# An antibody Fv against a Micromonospora GNAT acetyltransferase

The target was a predicted acetyltransferase of the GNAT superfamily from Micromonospora.

Target sequence: MSSEEQALVAEELIDSVERGRFELYRDGELVGWLYYTHLKPNRYALRHTEVESSHQHQGVAGAMVRRVFDEIRAREGTITAICPFVVEFLSRTTTYADLIDARHPGYSDRAAAESAQAKTGG

Starting Fv, with each chain numbered sequentially: VH: QVQLQQSGAELVRPGTSVKISCKASGYDFAKHENGWVKQRPGHGLEWIGDIIPAIGDINYNEKFKGKATLTADTSSSTAYMQLSSLTSEDSAVYFCATNYNDVMYWGQGTTLTVSS VL: DIQMTQSSSSFSVSLGDRTTITCKASEDVKKNLAWFQQKPGNAPRLLISGASNLETGVPSRFSGSGSGKDYTLSITSLQTEDVATYYCQQDNSIIITFGGGTKLEIK

In silico complex, binder last:
């Protein structure tokens, strides 16, 4: 994204507690969402990532995940990595390794995460 | 109020299987850890594993992989543990436990006796 | 696995006295340490969570302290109902482990 495009795009992450998901908005438009489940106060099982179809291939999922991780860190929370995209994201960096829940880290391998979802969803 | 009610005592033969149940009430069963602990007479406590039904997260103590199988039925708020290929070493009291709001609640225990 | 060691398997202590029970972890458990009391025929009862947080309904004569690998449960003014076995437990890893237990008896 060019510097001018970044300057014209207002990006906001909203925690939709009623829907159980974080929502990413760009210029007031919902562009992606990440479903979560609380296991305990401030423990977030990150289950499923979606990007609005017209905004695919624009780095939405990666941008959203970074903002979600920053927000969970600010809440002094932890992550259980269930969503395959989140698992792969965590495998490519150590920046957020401190957020991974010690008791319930979730998957460390994207293929395992994808296989588990295929068994539950078909 | 959180309550965990376990199924009754079991007397079984070696080589068979048994399924112990733990019915939960007073909290959102599916979103919390539902764990199992073994205690043999005169021995300490051994964590077997736990399950969080809402996300399908199951963790086992390596010592119990292949021995214990954890399942849950969210419609009845009941956790289950099946123990297979029973031997005398499996004779113990088994507790279910849940961690709810940073407080651990325990079932009353189920005595399993494996005898020929 | 994180090993939890309670060096004493039993203590005999006089009524009204102070006693301490120690627990050593094989690695830093970052205060993810609980203490349980168990009387014969009963399930364990949570006394202390987070190394030092007294559970609601537990008498104030119980307290917990420690950090890193070394943790202590203290009982002041010992009462007859405190006769029990005491276990430490860590939950700083996927695998939960317990100490071997310390049986407390009254002289």
């Amino acid at each position: 994204m060019s510097s001018e495009e970044q300057a014209l795009v207002a990006e906001e992450l909203i925690d939709s507690v009623e829907r159980g998901r974080f929502e990413l908005y760009r210029d007031g438009e919902l562009v992606g969402w990440l479903y979560y489940t609380h296991l305990k106060p401030n423990r977030y099982a990150l289950r499923h990532t979606e990007v609005e179809s017209s905004h695919q291939h624009q780095g939405v999922a990666g941008a959203m995940v970074r903002r979600v991780f920053d927000e969970i860190r600010a809440r002094e929370g932890t992550i259980t990595a269930i969503c395959p995209f989140v698992v792969e994201f965590l495998s490519r960096t150590t920046t957020y390794a401190d957020l991974i829940d010690a008791r319930h880290p979730g998957y460390s391998d994207r293929a395992a995460a994808e296989s588990a979802q295929a068994k539950t969803g078909g | 109020q959180v309550q965990l009610q376990q199924s009754g005592a079991e007397l079984v033969r070696p080589g068979t299987s048994v399924k112990i149940s733990c019915k939960a009430s007073g909290y959102d069963f599916a979103k919390h850890e539902n764990g199992w602990v073994k205690q043999r007479p005169g021995h300490g406590l051994e964590w077997i594993g736990d399950i969080i039904p809402a996300i399908g997260d199951i963790n086992y103590n390596e010592k119990f992989k292949g021995k214990a199988t954890l399942t849950a039925d969210t419609s009845s708020s009941t956790a289950y543990m099946q123990l297979s290929s029973l031997t005398s070493e499996d004779s113990a009291v088994y507790f279910c436990a849940t961690n709810y709001n940073d407080v651990m609640y325990w079932g009353q225990g189920t005595t399993l006796t494996v005898s020929s | 696995d994180i090993q939890m060691t309670q060096s004493s398997s039993s203590f005999s202590v006089s009524l009204g006295d102070r006693t301490t029970i120690t627990c050593k972890a094989s690695e830093d458990v970052k205060k993810n340490l609980a203490w349980f009391q168990q009387k014969p025929g009963n399930a364990p009862r949570l006394l202390i969570s987070g190394a030092s947080n007294l559970e609601t309904g537990v008498p104030s004569r119980f307290s917990g302290s420690g950090s890193g690998k070394d943790y202590t449960l203290s009982i002041t003014s010992l009462q007859t109902e405190d006769v029990a076995t005491y276990y430490c437990q860590q939950d700083n890893s996927i695998i939960i482990t317990f100490g071997g237990g310390t049986k407390l008896e009254i002289k």

All structures and outcomes here were computed, and none was measured.

## Heavy-chain CDR2 and the CDR3 loops

The first mutant changed heavy-chain isoleucine 55 to proline and aspartate 102 to glutamine, a pair predicted to be tolerated. Ile55 had rested against target Thr37, Leu39, Ala45 and Arg47, whereas Pro55, in a shifted pose, met Ile82 and Tyr107. Gln102 traded a salt bridge with target Lys40 for a hydrogen bond to His38. Gains and losses may have cancelled, and the parent sequence was retained.

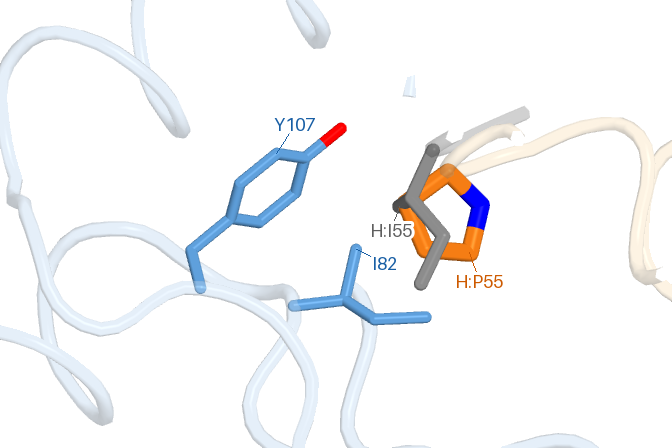
Heavy-chain isoleucine 55 to proline near target Ile82 and Tyr107, with the old binder overlaid on the new pose; close-ups show old side chains in gray, new ones in orange and target residues in blue. The close-ups each come from a single predicted structure, whose polar contacts are dashed; the text follows the consensus of the predictions, so the two can differ.

Heavy-chain isoleucine 52 to asparagine, with light-chain isoleucine 95 to leucine, was predicted to be severely damaging. Ile52 had lain against target Leu39 and His104, while Ile95 only grazed Arg103. The mutant could not be placed reliably and was dropped. A polar amide probably suited the Leu39 surface poorly, though neither mutation was tested alone.

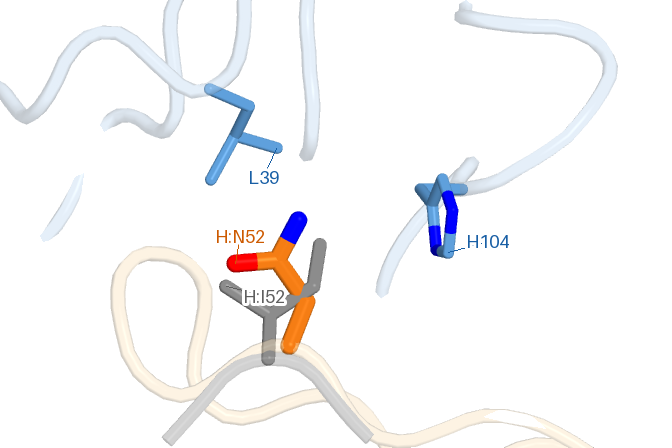
Heavy-chain isoleucine 52 to asparagine, overlaid on the earlier pose beside target Leu39 and His104.

With heavy-chain asparagine 99 to tyrosine and light-chain aspartate 91 to serine, the modelled interaction got stronger. Asn99 had brushed target Lys40, Tyr99 made no consistent contact, and light-chain position 91 stayed at the fringe of target Arg103. Elsewhere, heavy-chain Lys31 gained a backbone hydrogen bond with target Lys40, and heavy-chain His32 settled against that lysine. Heavy-chain Asp50 gained a hydrogen bond to target His104 as Glu33 lost one. The benefit therefore seemed indirect, and this mutant became the parent sequence.

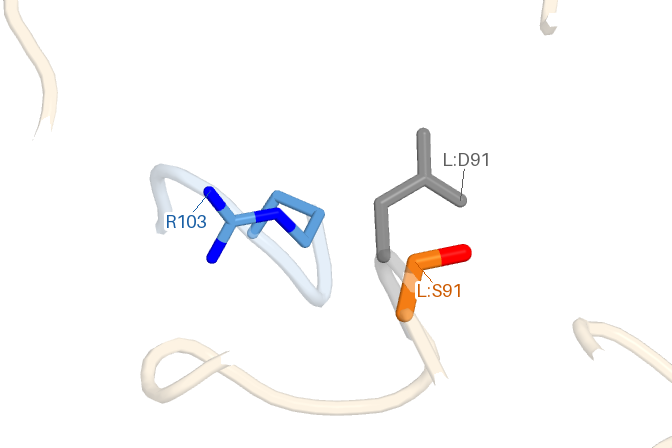
Light-chain aspartate 91 to serine beside target Arg103.

## Around target Arg103 and His104

Changing heavy-chain asparagine 59 to arginine and light-chain serine 91 to asparagine was expected to reduce affinity sharply. Asn59 had hydrogen-bonded to target His104 and the backbone of Arg103, which Ser91 hardly reached. No dependable pose emerged, and the pair was discarded. A long, positive side chain so near Arg103 was a plausible cause.

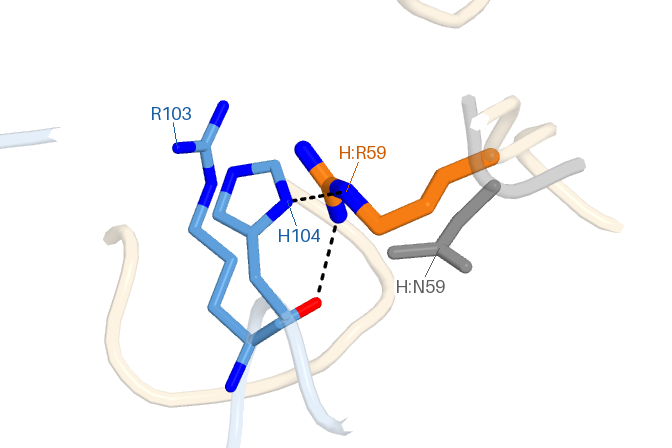
Heavy-chain asparagine 59 to arginine with target Arg103 and His104.

Light-chain serine 91 to tryptophan, on its own, was predicted to be damaging. Both side chains made only marginal contact with target Arg103, so the contacts did not explain the decline. Ser91 stayed.

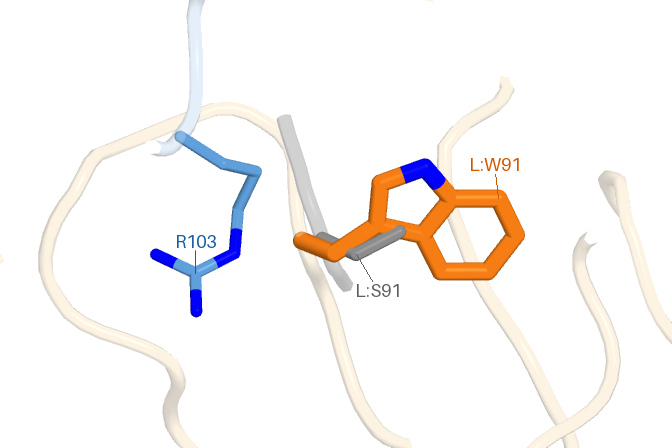
Light-chain serine 91 to tryptophan beside target Arg103.

After heavy-chain aspartate 50 to serine, the modelled interaction got much weaker. Asp50 in CDR2 had formed a salt bridge with target Arg103 and a hydrogen bond with His104, and without it no convincing pose was found. Serine is shorter and uncharged, so this single mutation suggested that the carboxylate was an anchor. Asp50 was kept.

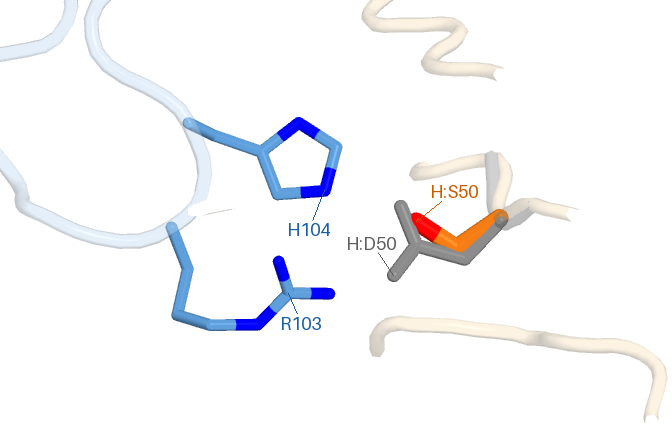
Heavy-chain aspartate 50 to serine, overlaid on the earlier pose beside target Arg103 and His104.

Light-chain serine 93 to tyrosine and isoleucine 94 to phenylalanine were together predicted to be highly damaging. Both original CDR3 residues had made backbone-mediated hydrogen bonds to target Arg103, and Ile94 had also bonded backbone to backbone with Ala102 and leaned on Pro105. The mutant had no reliable pose and was set aside. Backbone bonds need a close approach, which two aromatic rings may have obstructed.

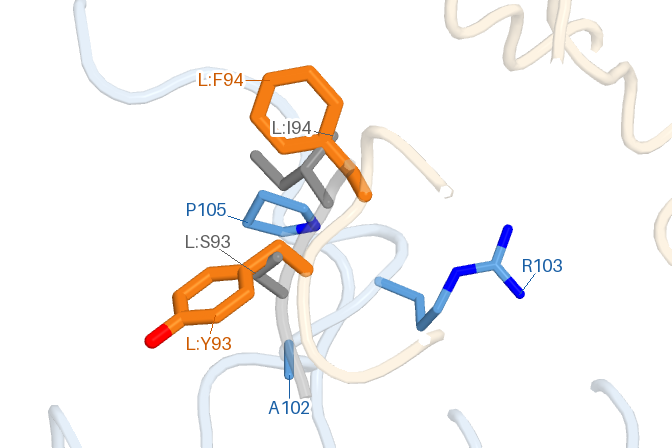
Light-chain isoleucine 94 to phenylalanine and serine 93 to tyrosine with target Ala102, Arg103 and Pro105.

Heavy-chain tyrosine 100 to aspartate, combined with light-chain isoleucine 94 to valine, was expected to enhance affinity. Tyr100 had lacked a stable contact, and Asp100 just reached target Pro41. Val94, still β-branched but one carbon smaller, preserved the bonds to target Ala102 and Arg103 and the packing against Pro105. These contacts did not reveal which mutation helped, and both entered the parent sequence.

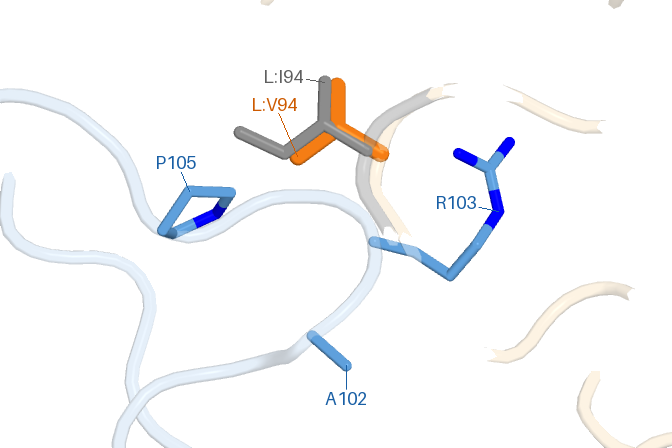
Light-chain isoleucine 94 to valine with target Ala102, Arg103 and Pro105.

## Heavy-chain CDR2 and its neighbours

Heavy-chain isoleucine 55 to proline returned, now with heavy-chain tyrosine 99 to phenylalanine, and the modelled interaction got far weaker. Ile55 had covered target Thr37, Leu39 and Ala45, while Tyr99 by now skimmed Arg103. The mutant could not be positioned with confidence and was dropped. Since Pro55 had been tolerated earlier, its effect apparently depended on the accompanying mutation or the changed parent sequence.

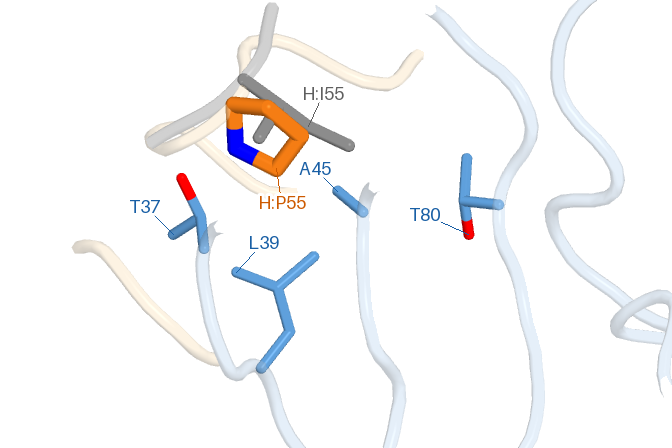
Heavy-chain isoleucine 55 to proline, overlaid on the earlier pose near target Thr37, Leu39, Ala45 and Thr80.

Pairing heavy-chain isoleucine 52 to proline with heavy-chain tyrosine 99 to phenylalanine was expected to reduce affinity greatly. Ile52 had nestled against target Leu39, Arg43 and His104, but Pro52 held no lasting contact. Phe99, like Tyr99, scarcely met target Arg103. The pose moved, and heavy-chain Lys31 and His32 let go of target Lys40. Lost packing at position 52 seemed the likelier cause, and the parent sequence stood.

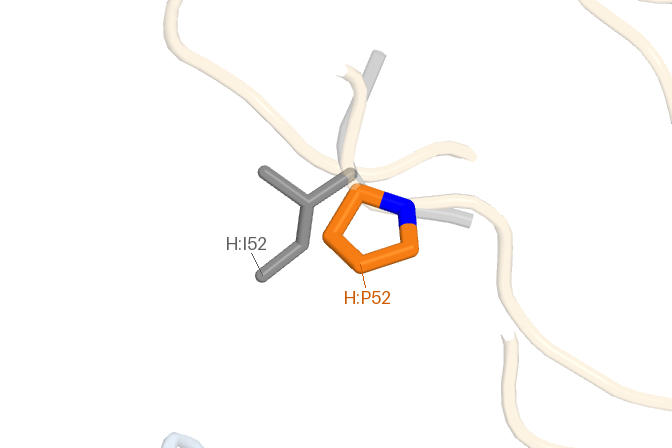
Heavy-chain isoleucine 52 to proline, with the old binder overlaid on the new pose and no target residue near enough to draw.

The mutant carrying heavy-chain asparagine 59 to histidine and light-chain serine 93 to isoleucine was predicted to be severely damaging. Both original residues had hydrogen-bonded to target Arg103, and Asn59 also to His104. Larger replacements may have crowded this target loop, though no trustworthy pose was available to check. Neither was kept.

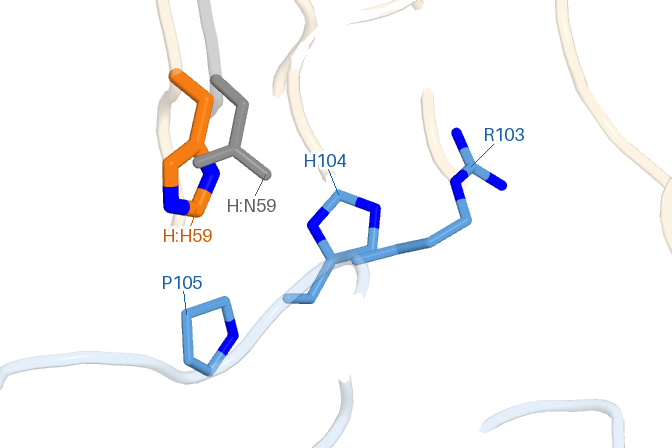
Heavy-chain asparagine 59 to histidine with target Arg103, His104 and Pro105.

Heavy-chain isoleucine 52 to histidine and light-chain valine 94 to phenylalanine made the modelled interaction much weaker. Ile52 had packed against target Leu39, Arg43 and His104, and Val94 against Pro105. Flat rings perhaps fitted badly where branched aliphatic groups had sat. The mutant found no credible pose and was abandoned.

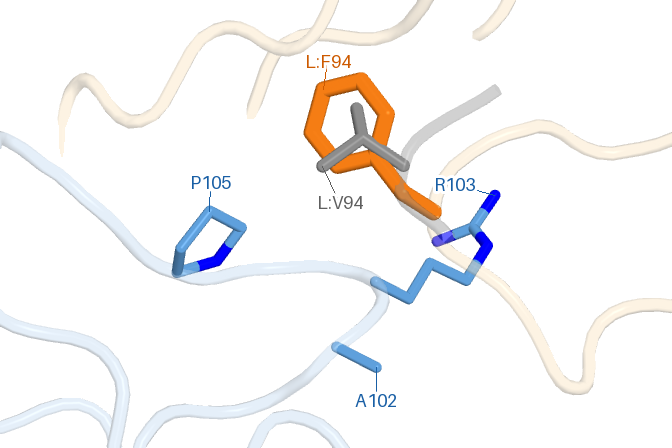
Light-chain valine 94 to phenylalanine with target Ala102, Arg103 and Pro105.

Heavy-chain aspartate 50 to histidine, with light-chain isoleucine 96 to phenylalanine, was expected to reduce affinity steeply. Asp50 had supplied a countercharge for target Arg103 while Ile96 packed against it. In the displaced pose, neither replacement kept a regular target contact. As with Ser50, losing the negative charge probably contributed, and the parent sequence was unchanged.

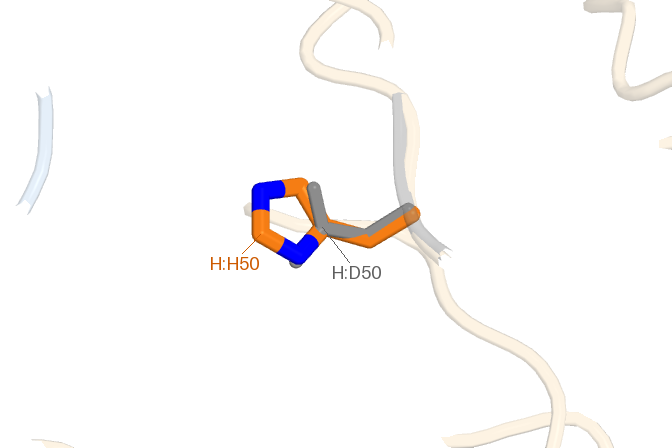
Heavy-chain aspartate 50 to histidine, with the old binder overlaid on the new pose and no target residue within drawing range.

## Heavy-chain CDR1 and CDR2, and light-chain CDR3

Two heavy-chain mutations, glutamate 33 to glutamine and isoleucine 55 to tyrosine, were predicted to be highly damaging. Glu33 had formed salt bridges with both target Arg43 and Arg103, which a neutral amide cannot do. Tyrosine may also have been too bulky for the patch of target Thr37, Leu39 and Ala45. With no reliable pose, the two effects could not be separated, and both mutations were rejected.

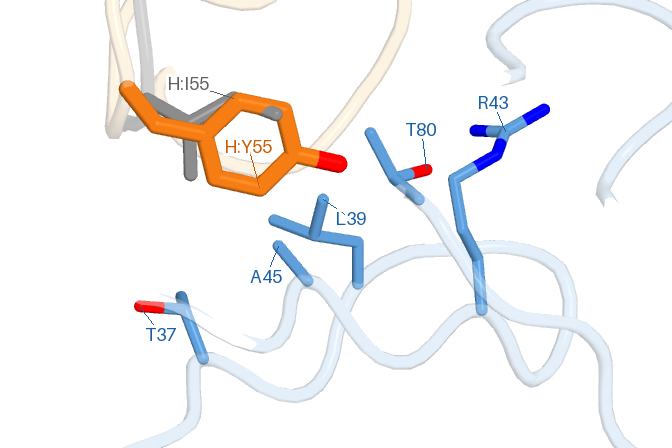
Heavy-chain isoleucine 55 to tyrosine, overlaid on the earlier pose near target Thr37, Leu39, Arg43, Ala45 and Thr80.

Heavy-chain histidine 32 to serine was predicted to be advantageous. His32 in CDR1 had pressed against target Lys40, whereas Ser32 made only glancing contact. The smaller side chain may have eased crowding beside the lysine, although no new contact accounted for the gain. Ser32 joined the parent sequence.

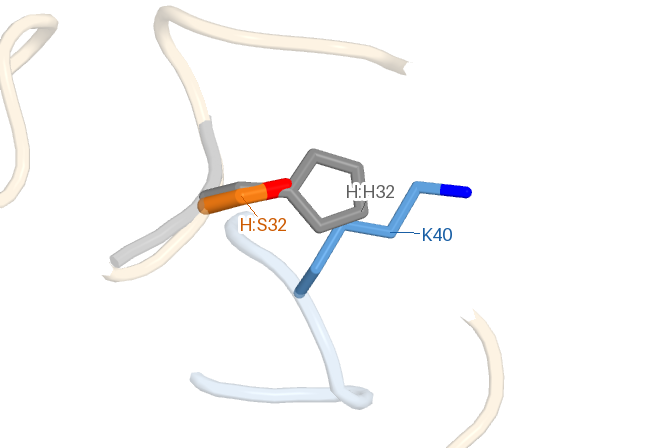
Heavy-chain histidine 32 to serine beside target Lys40.

For heavy-chain aspartate 50 to tyrosine plus light-chain valine 94 to tyrosine, the modelled interaction got far weaker. Tyr50 lay against target His104 but lost the hydrogen bond to it and the salt bridge to Arg103. Tyr94 kept the bond to target Ala102 and the Pro105 contact, but merely packed against Arg103. Heavy-chain Glu33 also lost its salt bridge with target Arg43. Aromatic packing apparently could not replace these polar interactions, and the mutant was discarded.

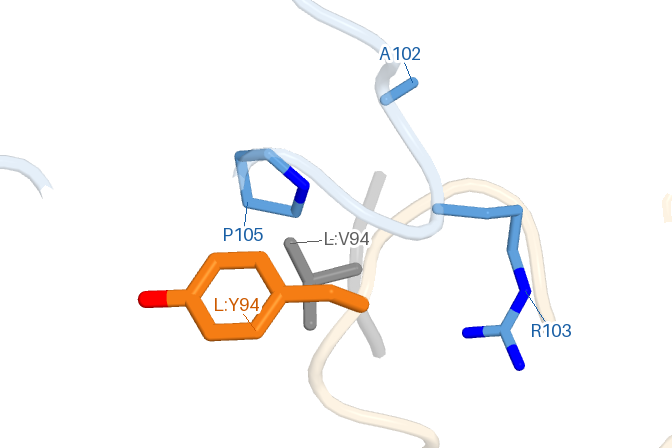
Light-chain valine 94 to tyrosine with target Ala102, Arg103 and Pro105.

Heavy-chain isoleucine 55 to leucine and heavy-chain asparagine 59 to aspartate were expected to reduce affinity greatly. In a different pose, Leu55 met target Ile82 instead of Thr37, Leu39 and Ala45. Asp59 still hydrogen-bonded to target His104 but no longer to the Arg103 backbone, perhaps because a carboxylate lacks the amide's hydrogen-bond donor. Although both mutations roughly preserved size, neither was carried forward.

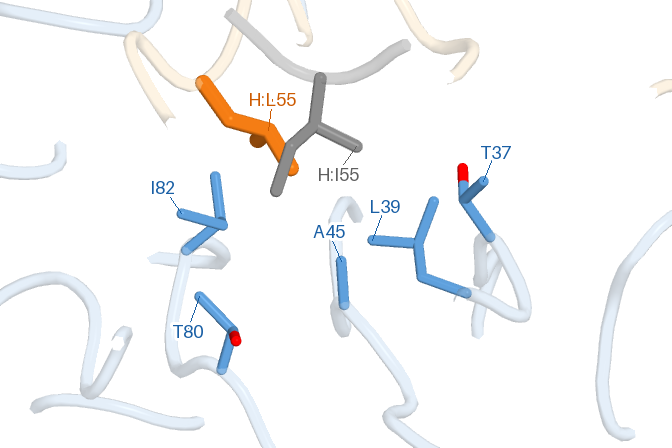
Heavy-chain isoleucine 55 to leucine near target Thr37, Leu39, Ala45, Thr80 and Ile82.

## What the target wants from a binder

The best design carried heavy-chain Ser32, Tyr99 and Asp100 with light-chain Ser91 and Val94. It had a confidently modelled interface and was predicted to be far better than the starting Fv.

Final sequence: VH: QVQLQQSGAELVRPGTSVKISCKASGYDFAKSENGWVKQRPGHGLEWIGDIIPAIGDINYNEKFKGKATLTADTSSSTAYMQLSSLTSEDSAVYFCATYDNDVMYWGQGTTLTVSS VL: DIQMTQSSSSFSVSLGDRTTITCKASEDVKKNLAWFQQKPGNAPRLLISGASNLETGVPSRFSGSGSGKDYTLSITSLQTEDVATYYCQQSNSVIITFGGGTKLEIK

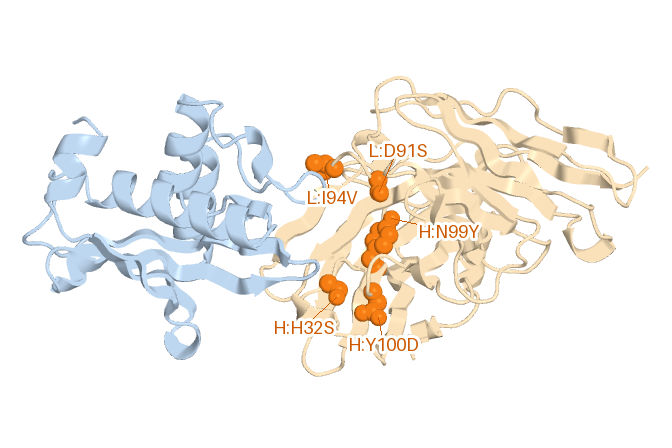
The final complex, with the target in pale blue, the binder in pale orange and side chains that differ from the start as orange spheres.

The predictions favored acidic side chains facing the target's arginines: heavy-chain Asp50 for Arg103, and heavy-chain Glu33 for both Arg43 and Arg103. The evidence was clearest for Asp50, which was mutated alone. Compact polar residues, heavy-chain Asp57 and Asn59, completed the hydrogen bonding around target His104.

Branched aliphatic residues suited the neighbouring surfaces. Heavy-chain Ile52 and Ile55 covered the target strands around Leu39, light-chain Val94 met target Pro105, and light-chain Ile96 lay against target Arg103. Backbone-mediated bonds tied light-chain Ser93 and Val94 to the target loop at Ala102 and Arg103, and heavy-chain Lys31 to target Lys40.

Predicted gains came from mutants that left this core largely intact, and serine was preferred over histidine at heavy-chain 32 and over tryptophan at light-chain 91. The predictions argued against neutralizing heavy-chain Asp50 or Glu33, replacing heavy-chain Ile52 or Asn59, and placing aromatic rings at light-chain 93, 94 or 96, though most of that evidence came from paired mutations.